Student: Which surface does this minibinder cover on its target, segregation and condensation protein B from Alteromonadales?

The target sequence is: MSSQKKQKLQINPDQLKQLIEASLFVLGKMVSIKSLKETVLVSFSVTRVKIKAAIEELQQDYQGRGVELVSVAGGYRFQTIEALSPYLQPLWQEKAAKYSRATLETLAVIAYRQPVTRGDIEFVRGVAVSSHTIKSLTDRQWIKTVGHKEVPGRPALYATTTDFLAYFGLERLADLPPLTDTESLEALFSNVNSSSDSNEETGSENTLNTEESTNE

The starting binder is: GISYEKTVKLMDEYLEKVNPDKSKSYFKNMKRILEELKDYSEDEIIDEMIKVAENMPFLMLYVLLVWYQNR

Tutor: It covers several helices and the loops beside them. The binder's fourth helix lies on a largely nonpolar patch that includes target L104, F168 and P177, while its third helix faces target R101. Every structure and every verdict on binding here is computed, not measured. Each step is compared with the baseline, the best design so far.

Student: What impact does N to F at position 55 have on binding strength?

Tutor: Predicted binding strength decreases. Binder N55 sits in the loop before the fourth helix, against target W92. With phenylalanine, the binder has no reliable placement, so it is only an inference that this loop suits a small polar residue better than a bulky ring.

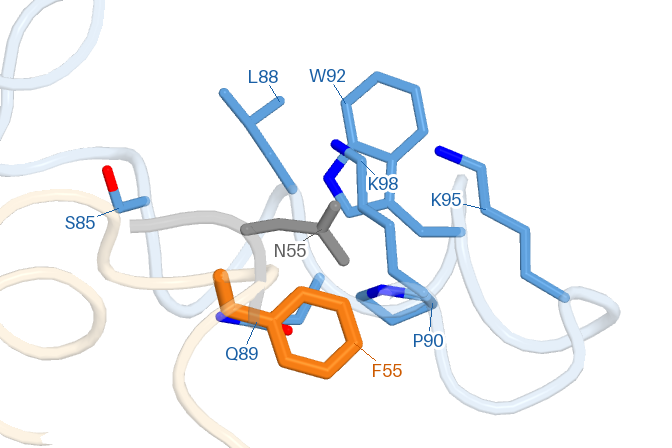
N to F at position 55 is overlaid on the earlier pose, with the old side chain gray, the new one orange and target residues, including Q89, W92 and K98, blue. The close-ups each come from a single predicted structure, whose polar contacts are dashed; the text follows the consensus of the predictions, so the two can differ.

Student: Would N to Y at position 19, with Q to L at position 69, give me a better binder?

Tutor: No, a worse one is predicted. The binder's loop residue N19 has no consistent partner, but Q69 in its fourth helix touches target L179 and hydrogen-bonds to the backbone of T180. Leucine's side chain cannot make that bond. Still, the new pose is uncertain, and either mutation could be responsible.

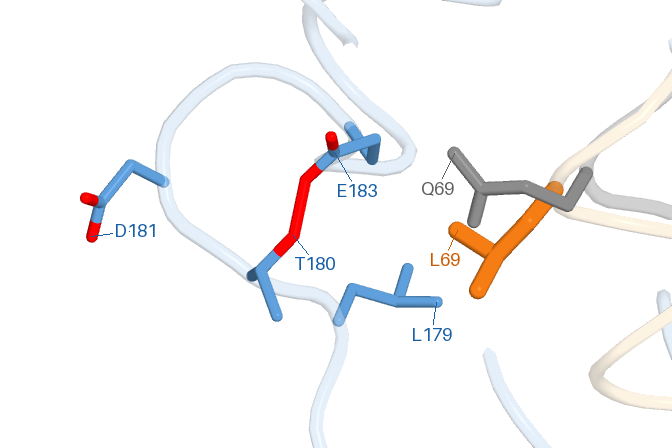
Q to L at position 69 is shown with target L179, T180, D181 and E183.

Student: What affinity change is expected for D to E at position 43?

Tutor: None to speak of, so the baseline stays. Binder D43, in the third helix, makes a salt bridge and a backbone hydrogen bond to target R101. With glutamate the pose shifts and only the salt bridge remains, suggesting that either acid can serve.

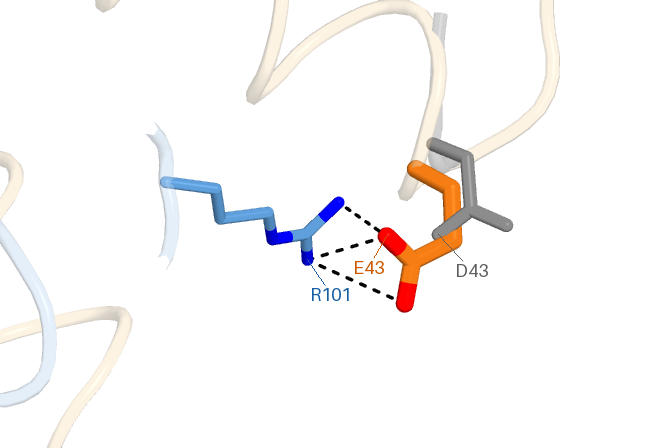
D to E at position 43 is shown beside target R101, with the old binder overlaid on the new pose.

Student: What happens to affinity with Y to T at position 68?

Tutor: Predicted affinity falls. From the fourth helix, binder Y68 rests against target V109, Y112 and L179 and hydrogen-bonds to R113. Threonine is probably too short to span those partners, though the variant's pose is too uncertain to show this.

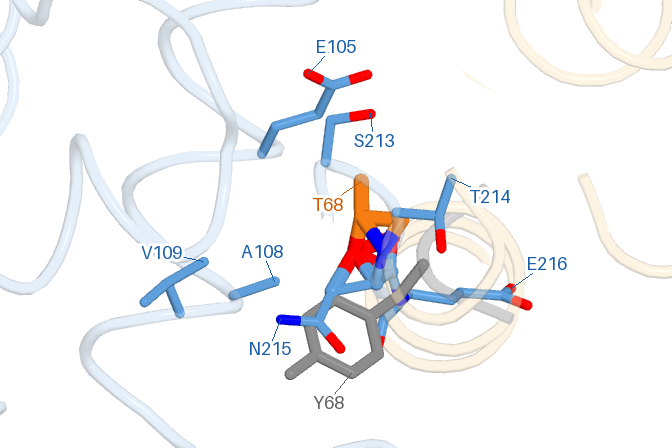
Y to T at position 68 is shown with target residues including E105, A108 and V109.

Student: In which direction do M to W at position 56 and R to E at position 71 push binding?

Tutor: Downward, in the prediction. Both are binder loop residues: M56 touches target S85, while R71 touches target V124 and lies near the like-charged R113. Glutamate might ease that repulsion, and tryptophan might crowd its loop, but no dependable pose emerges and their effects cannot be separated.

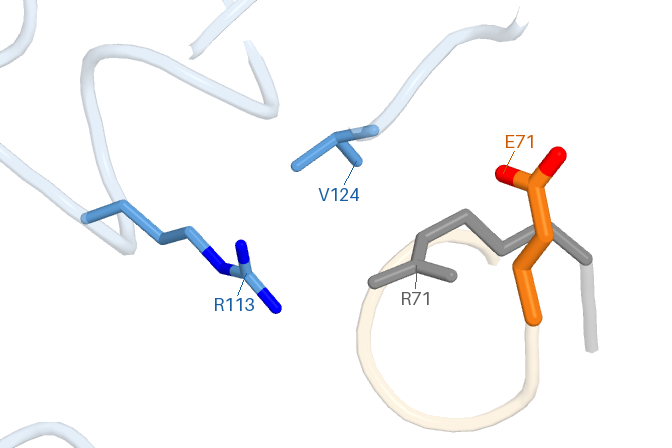
R to E at position 71 is overlaid on the earlier pose, beside target R113 and V124.

Student: How does E to Y at position 54 affect binding strength?

Tutor: Computed binding strength decreases. Binder E54, at the end of the third helix, lies against target K98 and hydrogen-bonds to its backbone. A rigid ring may fit this target loop less well than a flexible acid, but the variant cannot be placed with confidence.

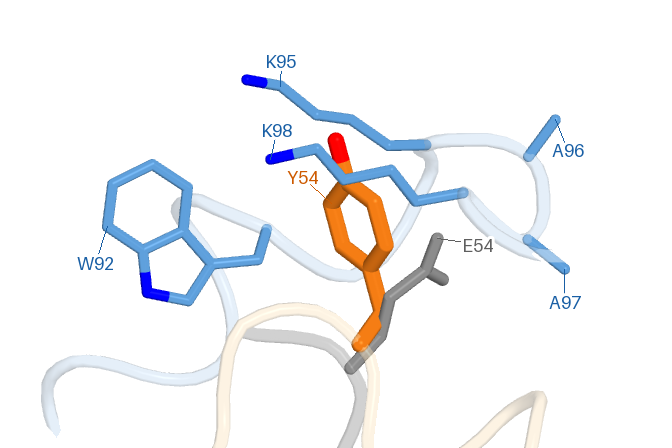
E to Y at position 54 is shown with target W92 and K95 through K98.

Student: Would ordering N to Y at position 55 with L to D at position 65 get me a better binder?

Tutor: No, the prediction is a worse binder. Binder N55 meets target W92, and binder L65, in the fourth helix, meets target P177 and L179. The new pose is unresolved. Another ring at 55 and a charge among nonpolar neighbors are both plausible costs.

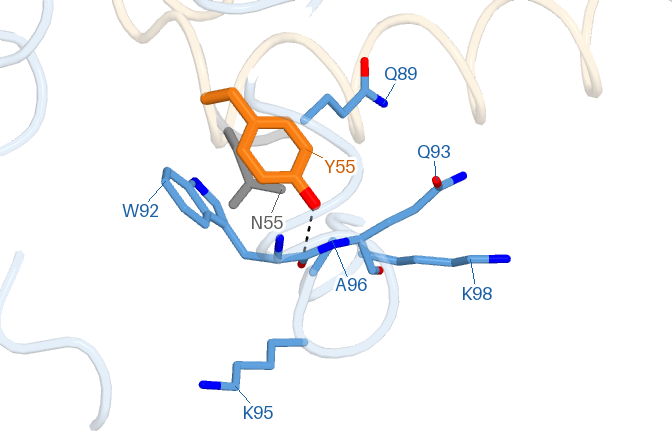
N to Y at position 55 is shown with target residues including Q89, W92 and K98.

Student: What is the expected affinity change for S to H at position 23?

Tutor: A large increase, and this becomes the baseline. Serine in this binder loop has no lasting contact, whereas histidine reaches target E82, pressing against it and forming a hydrogen bond. The pose also shifts, and binder N55 gains a hydrogen bond to target K98, so the benefit may extend beyond the new contact.

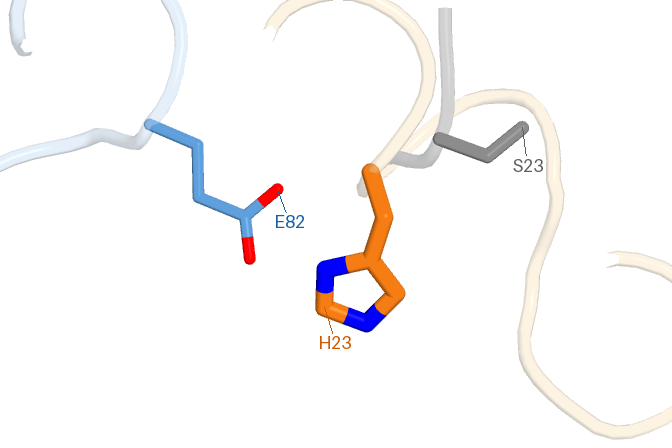
S to H at position 23 is shown beside target E82, with the old binder overlaid on the new pose.

Student: What happens to affinity when R to M at position 71 is introduced?

Tutor: Modelled affinity falls sharply. Arginine touches target V124, and methionine adds target E105, V109 and R125. Elsewhere, however, target R101 loses its backbone hydrogen bond from binder D43 and its salt bridge with binder D47. Those distant losses may outweigh the added local packing.

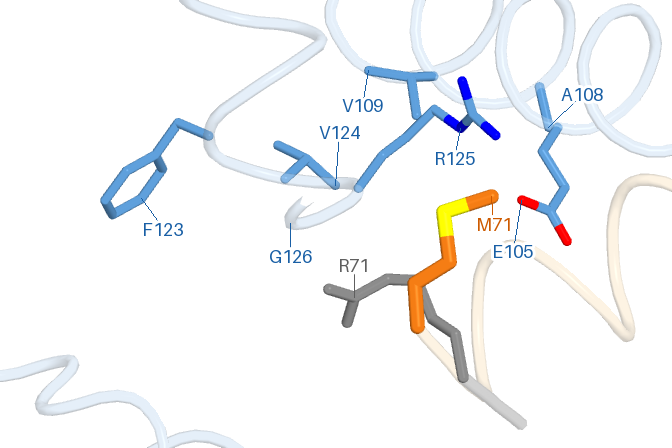
R to M at position 71 is shown with target residues including E105, V109, V124 and R125.

Student: Which way do W to L at position 67 and Q to K at position 69 push binding?

Tutor: Nowhere much; predicted binding stays put, as does the baseline. Binder W67 hydrogen-bonds to target E105 and covers A108, V109 and R125, while leucine meets only target L104 and E105. Lysine at 69 gives up the bond to target T180. Binder K17 gains a salt bridge with target D181, which may compensate, but bonds to target R101 and K98 also go. The contacts don't fully explain the tie.

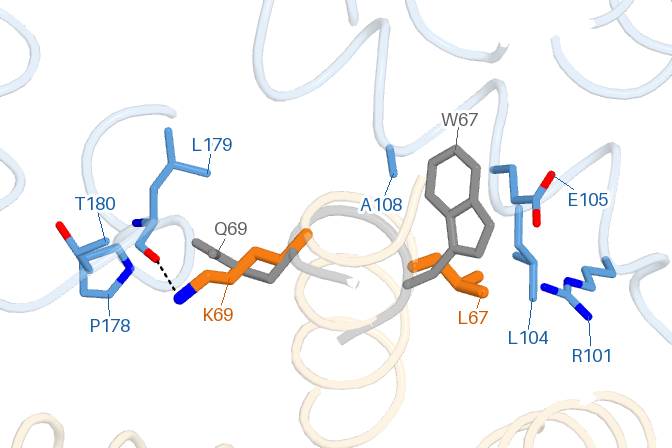
W to L at position 67 and Q to K at position 69 are shown with target residues including L104, E105, L179 and T180.

Student: What is the impact of N to F at position 29 on binding strength?

Tutor: Predicted binding strength increases, and the mutation joins the baseline. Asparagine in the binder's second helix only grazes target P86, while phenylalanine settles against it. Aromatic faces pair well with proline rings, which probably explains the gain.

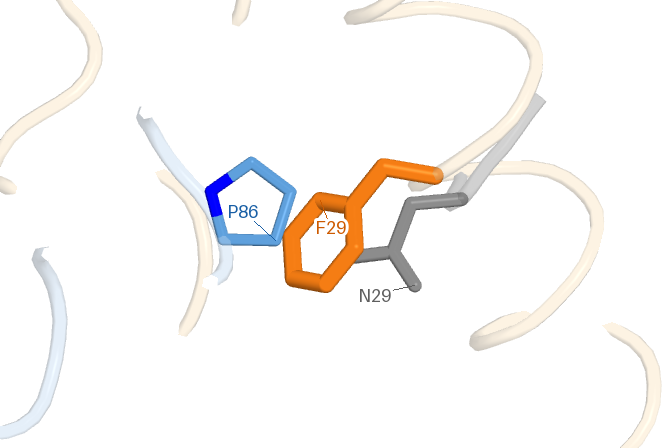
N to F at position 29 is shown beside target P86.

Student: Would L to T at position 65 give me a better binder than I have now?

Tutor: Yes, a better one is predicted, and it is carried forward. Leucine touches target P177 and L179. Threonine keeps P177 and both touches and hydrogen-bonds to target Y112. Binder Y14 also gains a bond to the backbone of target P178, although binder L64 loses some packing. A small, uncharged hydroxyl group seems to suit this spot because it has a polar partner.

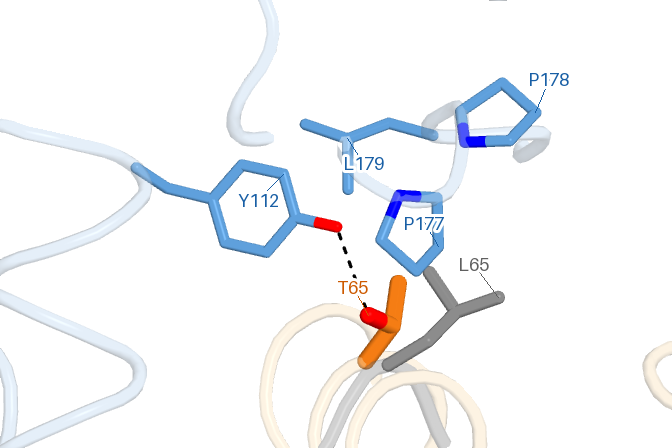
L to T at position 65 is shown with target Y112, P177, P178 and L179.

Student: What affinity change should I expect from Y to F at position 62 with N to F at position 70?

Tutor: A predicted increase, so both enter the baseline. In the binder's fourth helix, position 62 touches target P177 with either ring. Position 70 goes from having no regular partner to lying against target L185 and F189, and binder K6 and K9 now meet F189 too. This new nonpolar contact could outweigh losses such as binder Y14's hydrogen bond, but neither mutation is tested alone.

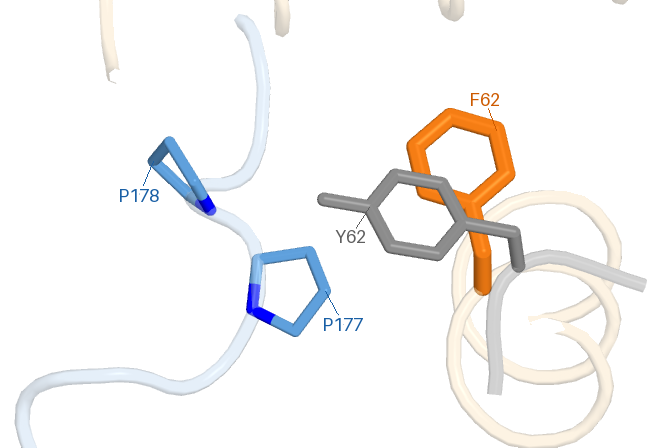
Y to F at position 62 is shown with target P177 and P178.

Student: What does Y to Q at position 26 do to affinity?

Tutor: Computed affinity falls. Binder Y26, in the second helix, rests on target E82. Glutamine keeps that contact and adds a hydrogen bond to target S85, yet binder H23 and S25 lose their packing against E82, and binder F62 leaves target P177. The ring may help hold its neighbors in place.

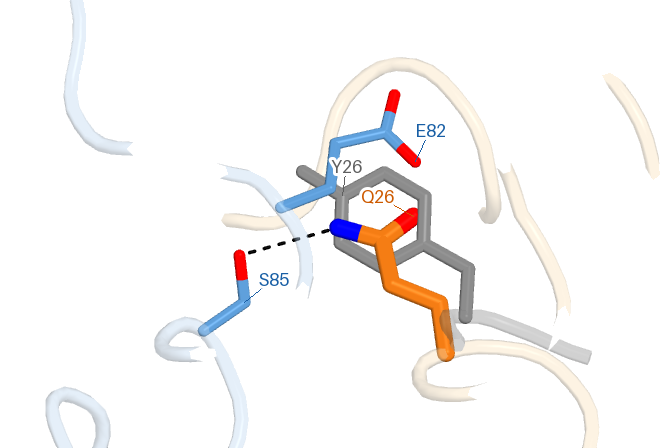
Y to Q at position 26 is shown with target E82 and S85.

Student: In which direction does Y to K at position 68 move binding?

Tutor: Steeply downward, by prediction. In this baseline the tyrosine contacts target A108, V109, Y112 and L179 and hydrogen-bonds to R113. Lysine instead reaches target L188 and the backbone of V124. The pose shifts, and the binder's first helix loses contact with target F189. Since threonine also fares worse, the broad ring and its distant hydroxyl appear hard to replace.

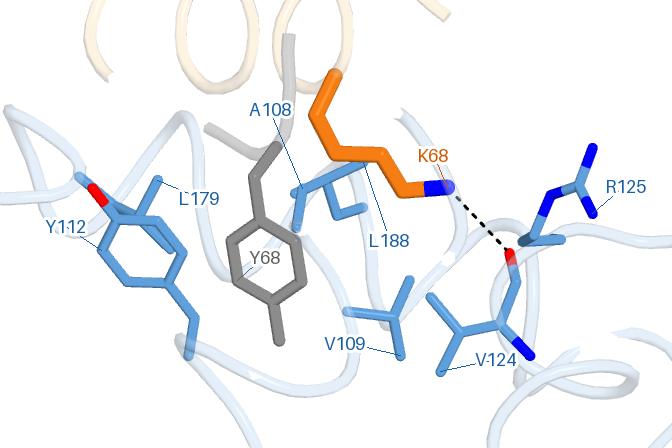
Y to K at position 68 is shown with target residues including V109, Y112, V124 and L188.

Student: How is binding strength affected by K to R at position 9?

Tutor: Predicted strength is essentially unaffected, and the baseline keeps lysine. Either residue, in the binder's first helix, lies against target F189. Both are long and positively charged, so they probably offer a similar surface.

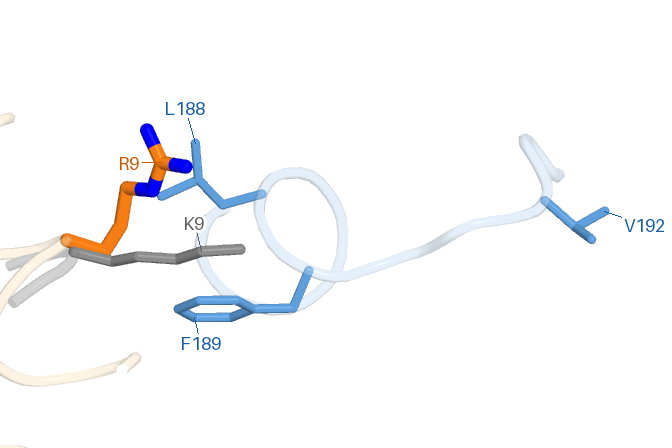
K to R at position 9 is shown with target L188, F189 and V192.

Student: Would ordering E to R at position 54 with F to V at position 58 improve my binder?

Tutor: No, it is expected to bind worse. Binder E54 fits against target A97, K98 and Y99 and bonds to the K98 backbone, whereas arginine only brushes that region. Binder F58, in the fourth helix, covers target L170 and P177, whereas valine scarcely reaches target F168. Binder N55 also loses its bond to K98. The charge reversal, the smaller side chain or both could be at fault.

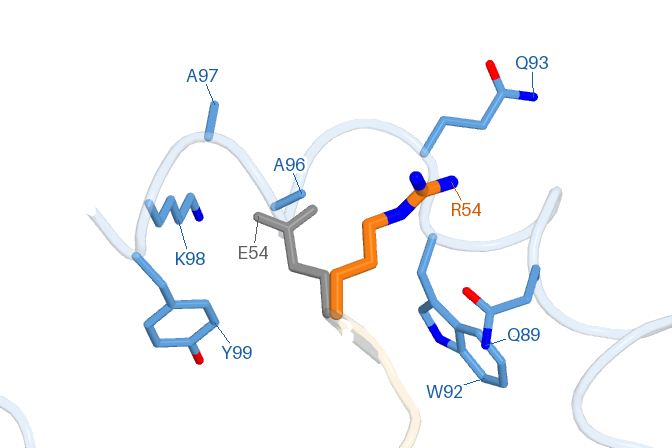
E to R at position 54 is shown with target residues including W92, A97, K98 and Y99.

Student: Which design ranks best overall?

Tutor: The best by prediction is: GISYEKTVKLMDEYLEKVNPDKHKSYFKFMKRILEELKDYSEDEIIDEMIKVAENMPFLMLFVLTVWYQFR

It carries S to H at position 23, N to F at position 29, Y to F at position 62, L to T at position 65 and N to F at position 70. Its modelled interface is confident, and it ranks far above the start.

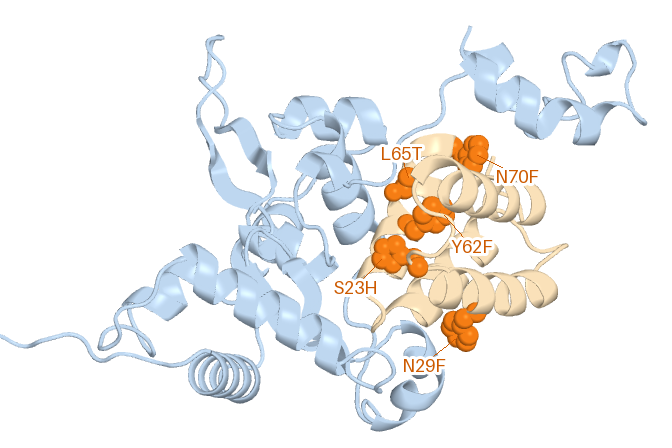
The whole final complex is shown with the target pale blue, the binder pale orange and the side chains that differ from the start as orange spheres.

Student: What does this target want from a binder?

Tutor: The predictions favor a largely nonpolar fourth helix, with binder F58, M60, L61 and L64 covering the patch around target L104, F168 and P177. Along that helix, they prefer tyrosine at 68 to reach target R113 and threonine at 65 to bond with target Y112. Phenylalanines at 62 and 70 are favored as a pair.

Around this core, they favor histidine at 23 and tyrosine at 26 against target E82, and an aromatic ring at 29 on target P86. Binder E54 and N55 supply hydrogen bonds to target K98, while acids at 43 and 47 pair with target R101.

They argue against aromatic rings at binder positions 54 and 55, removing the rings at 26 and 68, and trading arginine at 71 for methionine. An added contact appears to be worth having only when enough of the remaining interface stays in place.